# Mutating a minibinder against a helix-turn-helix protein

The target is a helix-turn-helix protein from Oscillospiraceae, possibly a single domain of it.

Target sequence: MSNKISEENERYMQNLLCNIRLLRLEAGLSVKEMANIVGMEESLLLRLEAGEQADEFDSGHIFRYCHYFHVHPNELFGGWPIRRNAPPEP

Starting minibinder, 94 residues: DEEEFSEDAYRKAKKVIKLGGRDFDSEDDEEDRADLLVRILRFLVKNDLIDRDFSLAEFVELLDEAAEELGIDYEAFEGISFRGLFILLAELLQ

Computed backbone of the complex, before any changes:
Amino acid sequence: MSNKISEENERYMQNLLCNIRLLRLEAGLSVKEMANIVGMEESLLLRLEAGEQADEFDSGHIFRYCHYFHVHPNELFGGWPIRRNAPPEP
Amino acid sequence: DEEEFSEDAYRKAKKVIKLGGRDFDSEDDEEDRADLLVRILRFLVKNDLIDRDFSLAEFVELLDEAAEELGIDYEAFEGISFRGLFILLAELLQ
């Protein structure tokens, strides 16, 4: 598999990794709690929040972040703070 | 050519599935996942929804739309590297 990703797409990926960390911290969730919610190993989430672009990070994880936090997928690739279209959670 | 696209896409989809590091219970599960990926990718290409300059942000949104249209649950993407899938589609469009 070729590893050809443009500088723009690398920036989008970095934004994604930063945003999932910030979403977790804003919600007051532990890494273990967040990993359980999105269905990943805690060790994987620790690697992702440290900035590692792990191949184990799948599209299903991304969609579960979107569902849990009520954000659209493309908003995860932008700058913080994330604009949200859904009502705030109680 | 649709037949050539599907054969190439299927072969590469199996590589991406293995790259994600998830062990499937059987070869049939792996083939079912590769089939799903090919259906999604073919849908995106056939409907002119993606070109060579697509971004990661566009890709995720288009995946969501394709999955919804085809009735595919998000669980189908478990164990399939997101980065690998993006690179796969970029290669298929060349």

The site spans the target's N-terminal stretch, including Ile5, Tyr12 and Met13, and a later region from Gln53 to Phe77. All structures and outcomes here are computed predictions, not measurements. Each trial mutates the binder's parent sequence, the best design so far, and is compared with it.

## Trial 1: serine 81 to arginine, phenylalanine 82 to tryptophan, arginine 83 to tryptophan

Binder Ser81 hydrogen-bonds to target Asp55, binder Phe82 nestles among target Met13, Ile62 and Phe77, and binder Arg83 pairs with target Glu10. The variant is expected to be a much weaker binder. It has no reliable placement, perhaps because three enlarged neighbours crowd the interface.

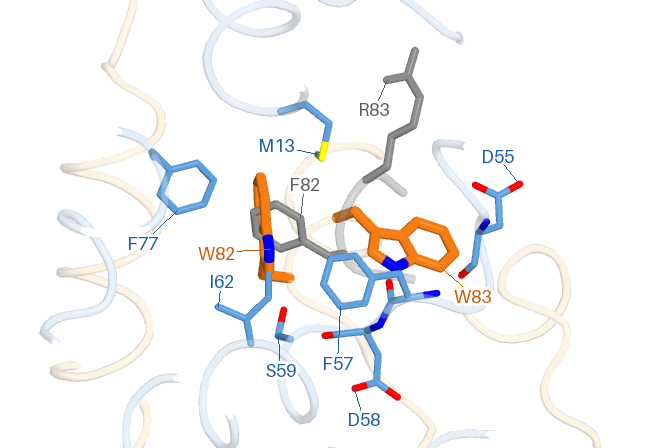
Tryptophans 82 and 83 overlaid on the parent's pose near target Met13, Ile62 and Phe77, with old side chains gray, new ones orange and target residues blue. Only one of the repeated predictions is pictured each time, with dashes for its possible hydrogen bonds; the text counts only contacts that most of the models share.

## Trial 2: lysine 15 to valine, alanine 57 to isoleucine, arginine 83 to isoleucine

Binder Lys15 has no steady contact, Ala57 touches target Phe77, and Arg83 bonds to target Asn3, Glu10 and Gln53. Predicted binding is essentially unchanged. Ile57 adds target Tyr12 and Asn74, while Ile83 meets target Ile5 and Met13, so new packing may offset the lost polar bonds.

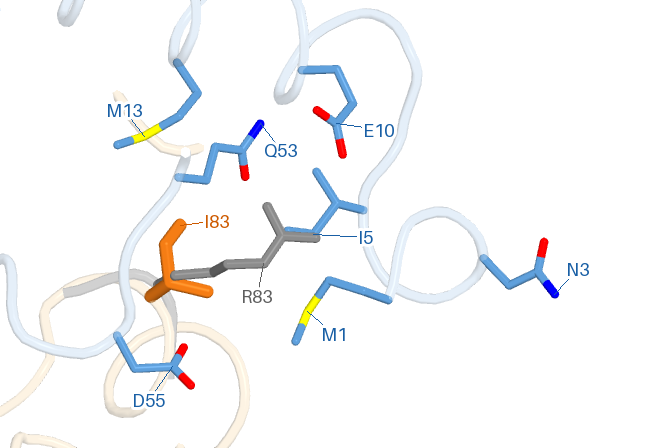
Arginine 83 to isoleucine, near target Ile5, Glu10 and Met13.

## Trial 3: leucine 19 to phenylalanine, arginine 83 to glutamate, isoleucine 87 to leucine

Binder Leu19 rests on target Asp55, Arg83 pairs with target Glu10, and Ile87 covers the target's N-terminal end. A much weaker binder is expected. No dependable complex emerges; repulsion between the new glutamate and target Glu10 may contribute.

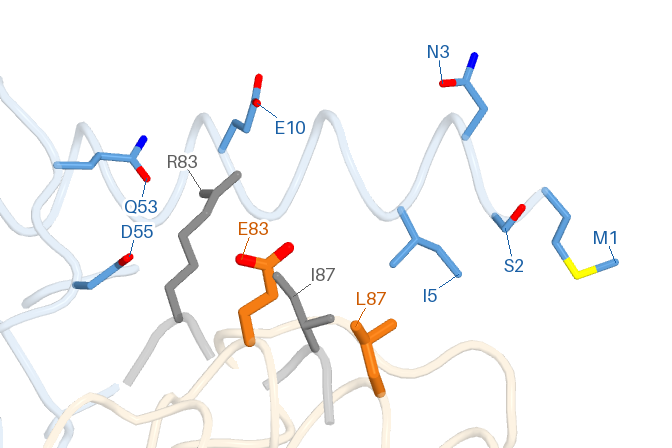
Arginine 83 to glutamate and isoleucine 87 to leucine, near target Ile5 and Glu10.

## Trial 4: leucine 85 to phenylalanine

Binder Leu85, in the fourth helix, only grazes target Ser59. The variant is expected to bind about as well as the parent sequence. The ring likewise just brushes that serine, and small gains and losses elsewhere apparently cancel.

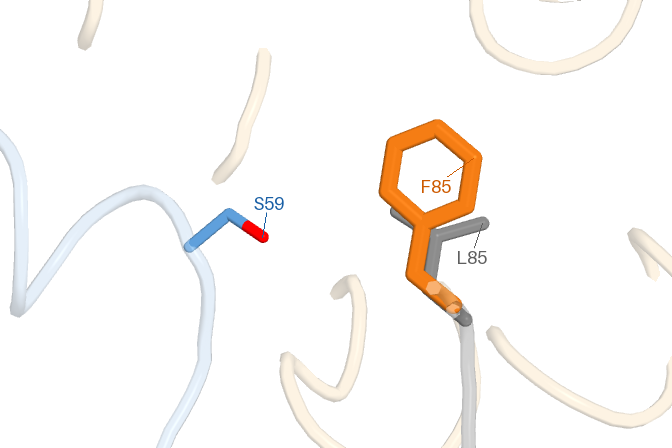
Leucine 85 to phenylalanine, beside target Ser59.

## Trial 5: serine 55 to threonine, alanine 57 to proline, phenylalanine 86 to tyrosine

Binder Ser55 touches target Tyr12, Ala57 target Phe77, and Phe86 target Ile5 and Asn9. This design is expected to be a stronger binder and becomes the parent sequence. Thr55 keeps its contact, Tyr86 retains only target Ile5, and Pro57 reaches target Tyr12, Asn74 and Phe77. Proline suits the start of a helix and packs well against aromatic rings, though the three mutations' contributions cannot be separated.

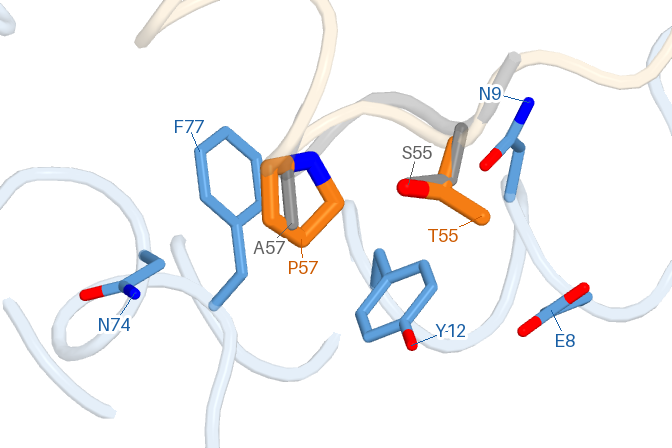
Alanine 57 to proline and serine 55 to threonine, near target Tyr12, Asn74 and Phe77.

## Trial 6: leucine 36 to glutamine, leucine 56 to phenylalanine, valine 60 to glycine, glutamate 78 to aspartate

Binder Leu36 makes no lasting contact. In the third helix, Leu56 lies against target Asn9, Tyr12, Met13 and Phe77, and Val60 against target Phe63, Pro73 and Phe77. Binder Glu78 pairs with target Arg64.

Again a stronger binder is expected, and all four mutations carry forward. Phe56 trades target Tyr12 for Ile5, and Asp78 keeps the salt bridge despite lying near target Asp58. Gly60 makes little contact, but binder Glu61 and Asp64 gain packing on target Asn74 and Pro73, respectively. Removing the valine may let the helix settle closer, although no trial isolates this.

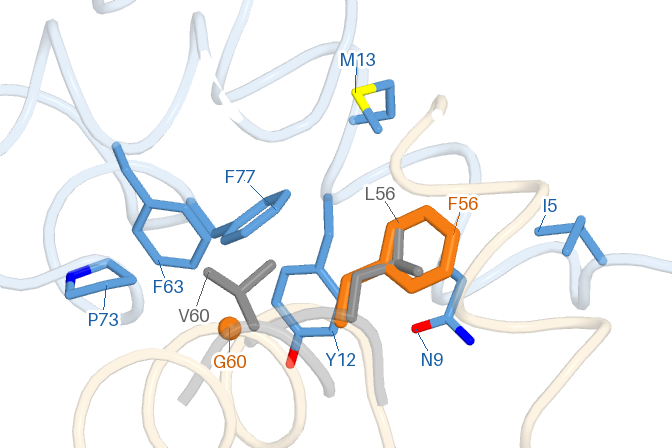
Leucine 56 to phenylalanine and valine 60 to glycine, near target Met13, Phe63 and Phe77.

## Trial 7: phenylalanine 56 to lysine, proline 57 to leucine, glutamate 61 to tyrosine, glycine 79 to glutamate

Binder Phe56 and Pro57 flank target Phe77, Glu61 hydrogen-bonds to target His72 and Asn74, and Gly79's backbone bonds to target Asp58. The result is expected to be a far weaker binder. Its placement is uncertain; burying a lysine and putting an acid beside target Asp58 are both plausible costs.

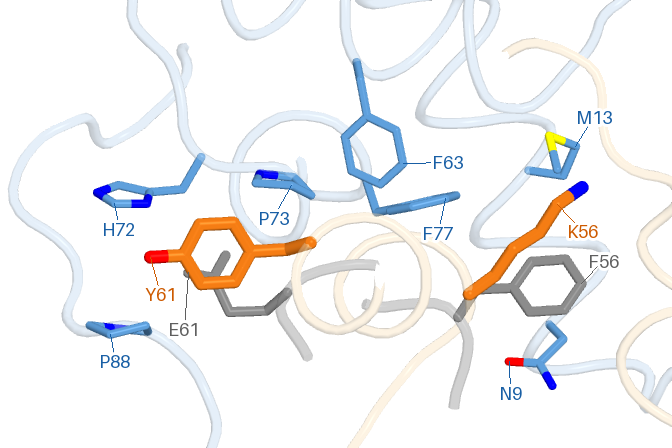
Lysine 56 and tyrosine 61 overlaid on the parent's pose near target Met13, His72 and Phe77.

## Trial 8: glutamate 58 to aspartate, glycine 60 to leucine, leucine 62 to phenylalanine, isoleucine 80 to leucine

Binder Glu58 and Leu62 lack steady contacts, Gly60 skims target Phe63 and Pro73, and Ile80's backbone bonds to target Ser59. A weaker binder is expected. Leu60 packs against target Ile62, Phe63, Pro73 and Phe77, yet the packing that binder Glu61 and Asp64 gained in trial 6 disappears. Bulk here may prop the helix away.

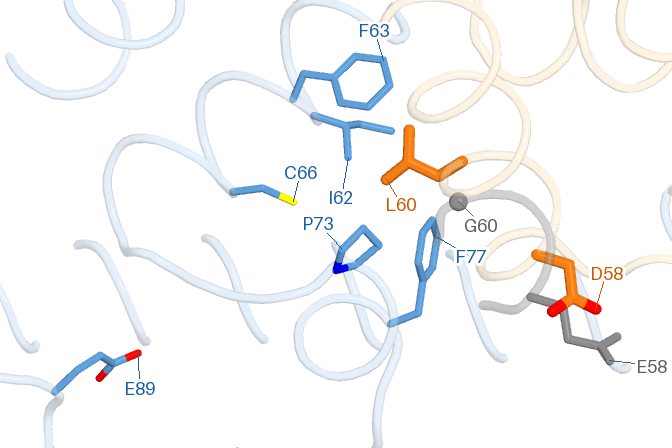
Glycine 60 to leucine and glutamate 58 to aspartate, with target Phe63, Pro73 and Phe77.

## Trial 9: glutamate 58 to asparagine, phenylalanine 77 to methionine, aspartate 78 to glutamine

Binder Glu58 has no regular partner, binder Phe77 leans on target Ser59 and Phe63, and Asp78 pairs with target Arg64. This variant is expected to be a much weaker binder. It finds no convincing pose, possibly because the loop loses both a ring and a salt bridge.

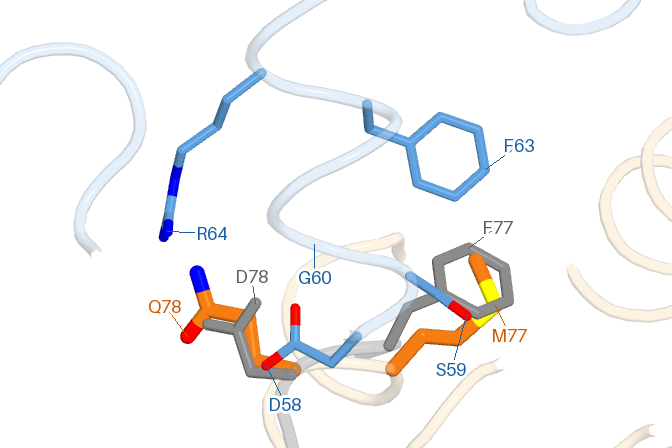
Phenylalanine 77 to methionine and aspartate 78 to glutamine, near target Phe63 and Arg64.

## Trial 10: phenylalanine 56 to leucine, glutamate 61 to glutamine, arginine 83 to leucine

Binder Phe56 contacts target Ile5, Asn9, Met13 and Phe77; Glu61 bonds to target His72 and Asn74, and Arg83 to target Glu10 and Gln53. The expectation is a far weaker binder. Leu56 loses target Ile5, Gln61 merely touches target His72, and Leu83 touches only target Met13. Shedding polar bonds at all three positions probably matters.

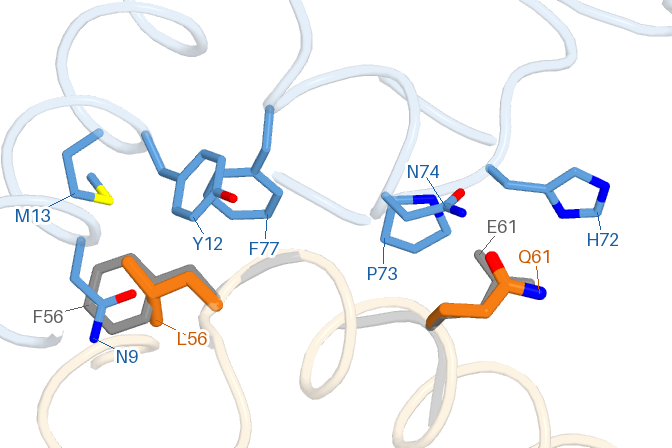
Phenylalanine 56 to leucine and glutamate 61 to glutamine, near target Met13, His72 and Asn74.

## Trial 11: proline 57 to histidine, glycine 79 to glutamine, isoleucine 80 to leucine, leucine 85 to asparagine

Binder Pro57 meets target Tyr12, Asn74 and Phe77, the backbones of Gly79 and Ile80 bond to target Asp58 and Ser59, and Leu85 brushes target Ser59. A much weaker binder is expected. With no trustworthy pose, the cause is unclear, though the loop may need glycine's flexibility.

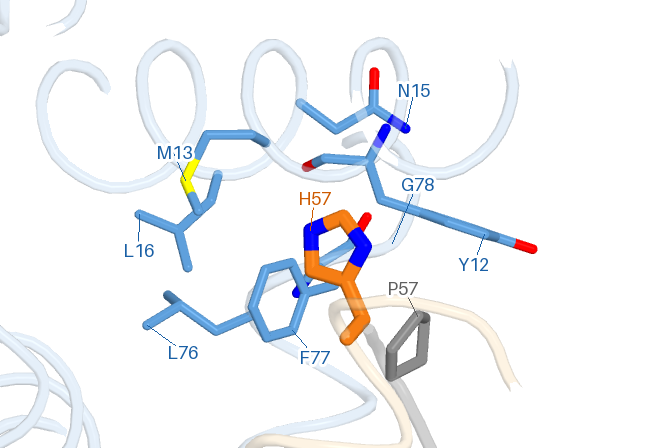
Histidine 57 overlaid on the parent's pose near target Tyr12 and Phe77.

## Trial 12: proline 57 to valine, glutamate 65 to glutamine, arginine 83 to glutamine, glutamine 94 to tyrosine

Binder Pro57 sits against target Tyr12, Asn74 and Phe77, and Arg83 bonds to target Glu10 and Gln53. Binder Glu65 has no steady contact, and Gln94 grazes target Met1. Together the mutations are expected to give a weaker binder. Val57 keeps proline's partners, but Gln83 holds nothing steadily, and three binder residues lose target Ile5, suggesting that this edge loosens.

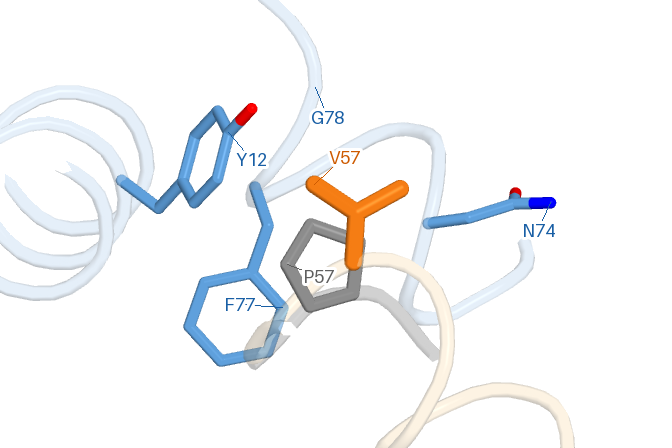
Proline 57 to valine, beside target Tyr12, Asn74 and Phe77.

## Trial 13: proline 57 to tyrosine

Binder Pro57, early in the third helix, touches target Tyr12, Asn74 and Phe77. Expected binding stays about the same. Tyrosine keeps the first two and swaps target Phe77 for Gly78, so the position seems to have room for a larger side chain.

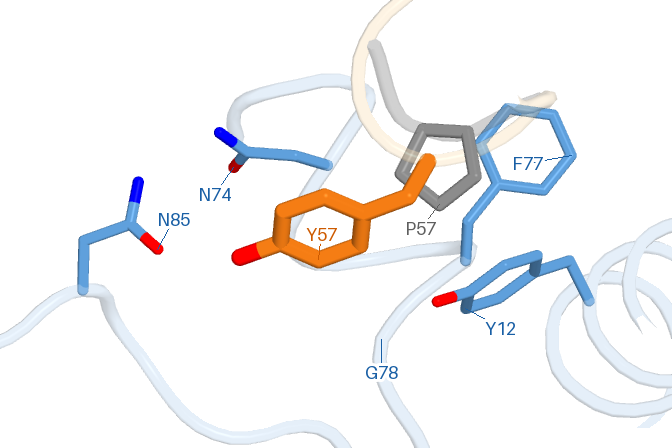
Proline 57 to tyrosine, near target Tyr12, Asn74 and Gly78.

## Trial 14: threonine 55 to methionine, phenylalanine 82 to asparagine, glutamine 94 to tyrosine

Binder Thr55 touches target Tyr12, Phe82 lies among target Met13, Ile62 and Phe77, and Gln94 skims target Met1. The design is expected to be a much weaker binder. It cannot be placed reliably, and a small polar asparagine in that hydrophobic patch is a likely contributor.

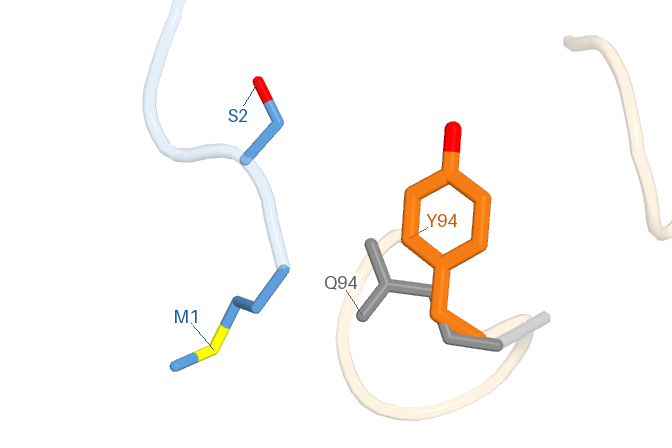
Tyrosine 94 overlaid on the parent's pose near target Met1 and Ser2.

## Trial 15: phenylalanine 54 to tyrosine, phenylalanine 77 to threonine, arginine 83 to phenylalanine, glutamine 94 to tryptophan

Binder Phe54 and Gln94 lightly touch target Asn9 and Met1, respectively; binder Phe77 rests on target Phe63, and Arg83 pairs with target Glu10. A far weaker binder is expected. The modelled complex is unreliable, perhaps because ring packing and a charge pair go together.

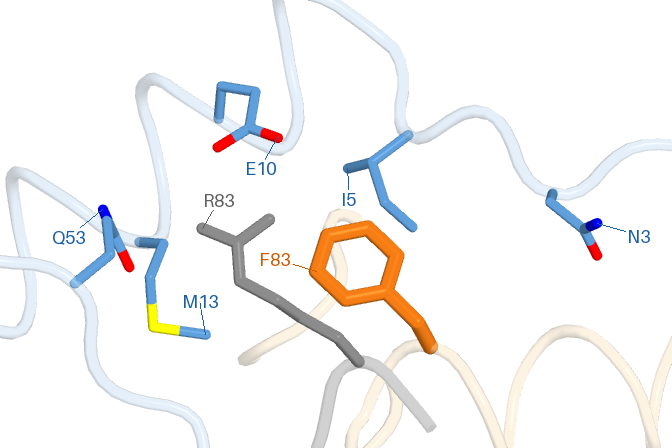
Phenylalanine 83 overlaid on the parent's pose near target Glu10, Met13 and Gln53.

## Trial 16: phenylalanine 77 to leucine

Binder Phe77 packs against target Ser59 and Phe63, and its backbone bonds to target Gly60. This mutation alone is expected to make a weaker binder. Leucine keeps all those partners, so the difference presumably lies in how well a flat ring fits against target Phe63.

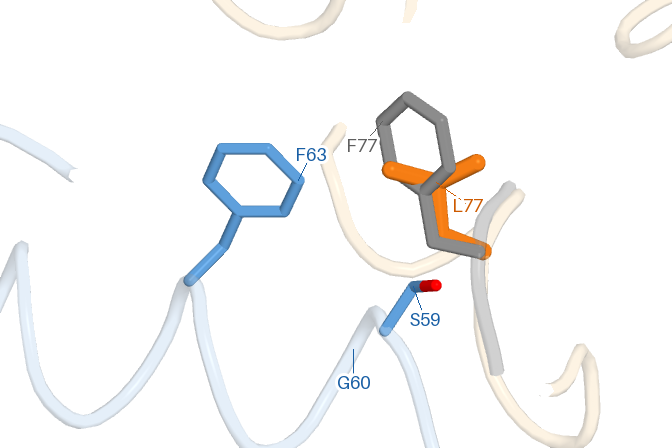
Phenylalanine 77 to leucine, with target Ser59, Gly60 and Phe63.

## Trial 17: valine 16 to leucine

Binder Val16, in the first helix, has no steady target contact. The variant is expected to be a stronger binder and becomes the parent sequence. Leu16 also stays off the target, but binder Arg22 gains a salt bridge to target Asp58. That bridge appeared without a net gain in trials 4 and 12, so it is an incomplete explanation; leucine may also steady the helix.

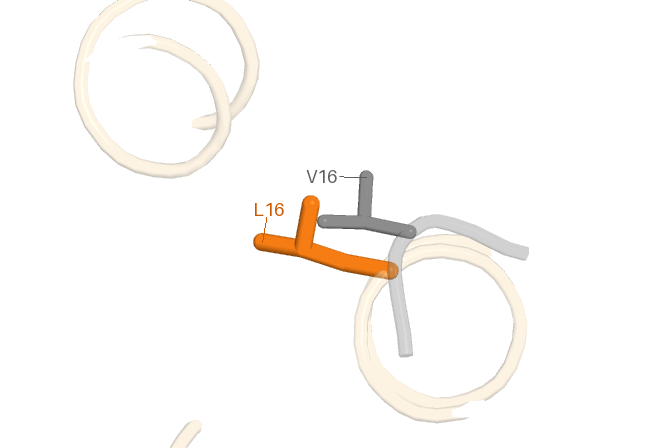
Valine 16 to leucine, with no target residue close enough to draw.

## Trial 18: phenylalanine 56 to asparagine, phenylalanine 77 to tyrosine, arginine 83 to lysine

Binder Phe56 covers target Ile5, Asn9, Met13 and Phe77, binder Phe77 meets target Phe63, and Arg83 engages target Glu10, Met13 and Gln53. A much weaker binder is expected. No credible pose is found; losing hydrophobic bulk at 56 is one possible cause.

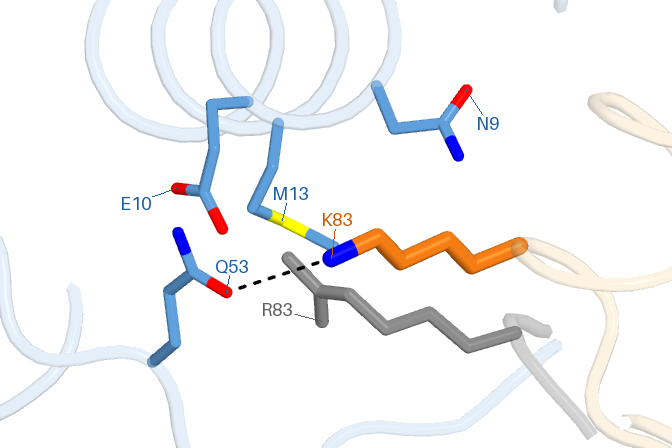
Arginine 83 to lysine, near target Glu10, Met13 and Gln53.

## What this target wants

The best design comes from trial 17 and includes the mutations of trials 5 and 6. It has a confidently modelled interface and is expected to be a much stronger binder than the starting design.

Final sequence: DEEEFSEDAYRKAKKLIKLGGRDFDSEDDEEDRADQLVRILRFLVKNDLIDRDFTFPEFGELLDEAAEELGIDYEAFDGISFRGLYILLAELLQ

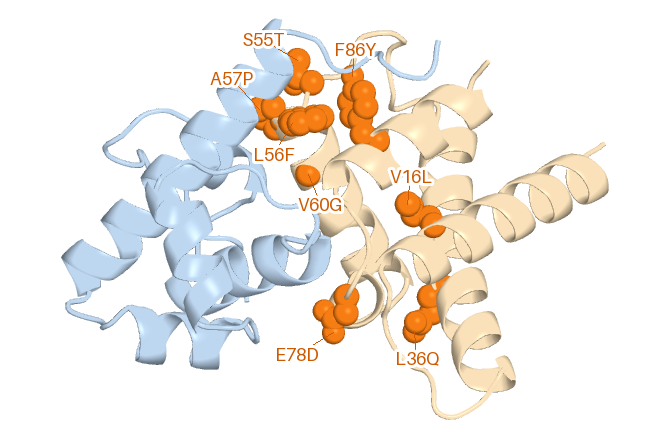
The final complex, with the target pale blue, the binder pale orange and side chains that differ from the start as orange spheres.

The predictions favor phenylalanines at binder positions 56 and 82, against target Met13 and Phe77, and at binder 77, against target Phe63. Only the last is tested alone, and even leucine falls short there. Binder 57 accepts proline or tyrosine beside target Tyr12, while Tyr86 and Ile87 cover target Ile5. Glycine appears to suit binder 60 and 79, and leucine at 16 helps indirectly.

Around this core, the favored design pairs binder Glu61 with target His72 and Asn74, binder Asp78 with target Arg64, binder Arg22 with target Asp58, and binder Arg83 with target Glu10, although isoleucine at 83 is tolerated in one combination. Judging from grouped mutations, the predictions disfavor polar residues at binder 56 or 82, bulk at 60, and acids at 79 or 83, which lie near the target's own acids.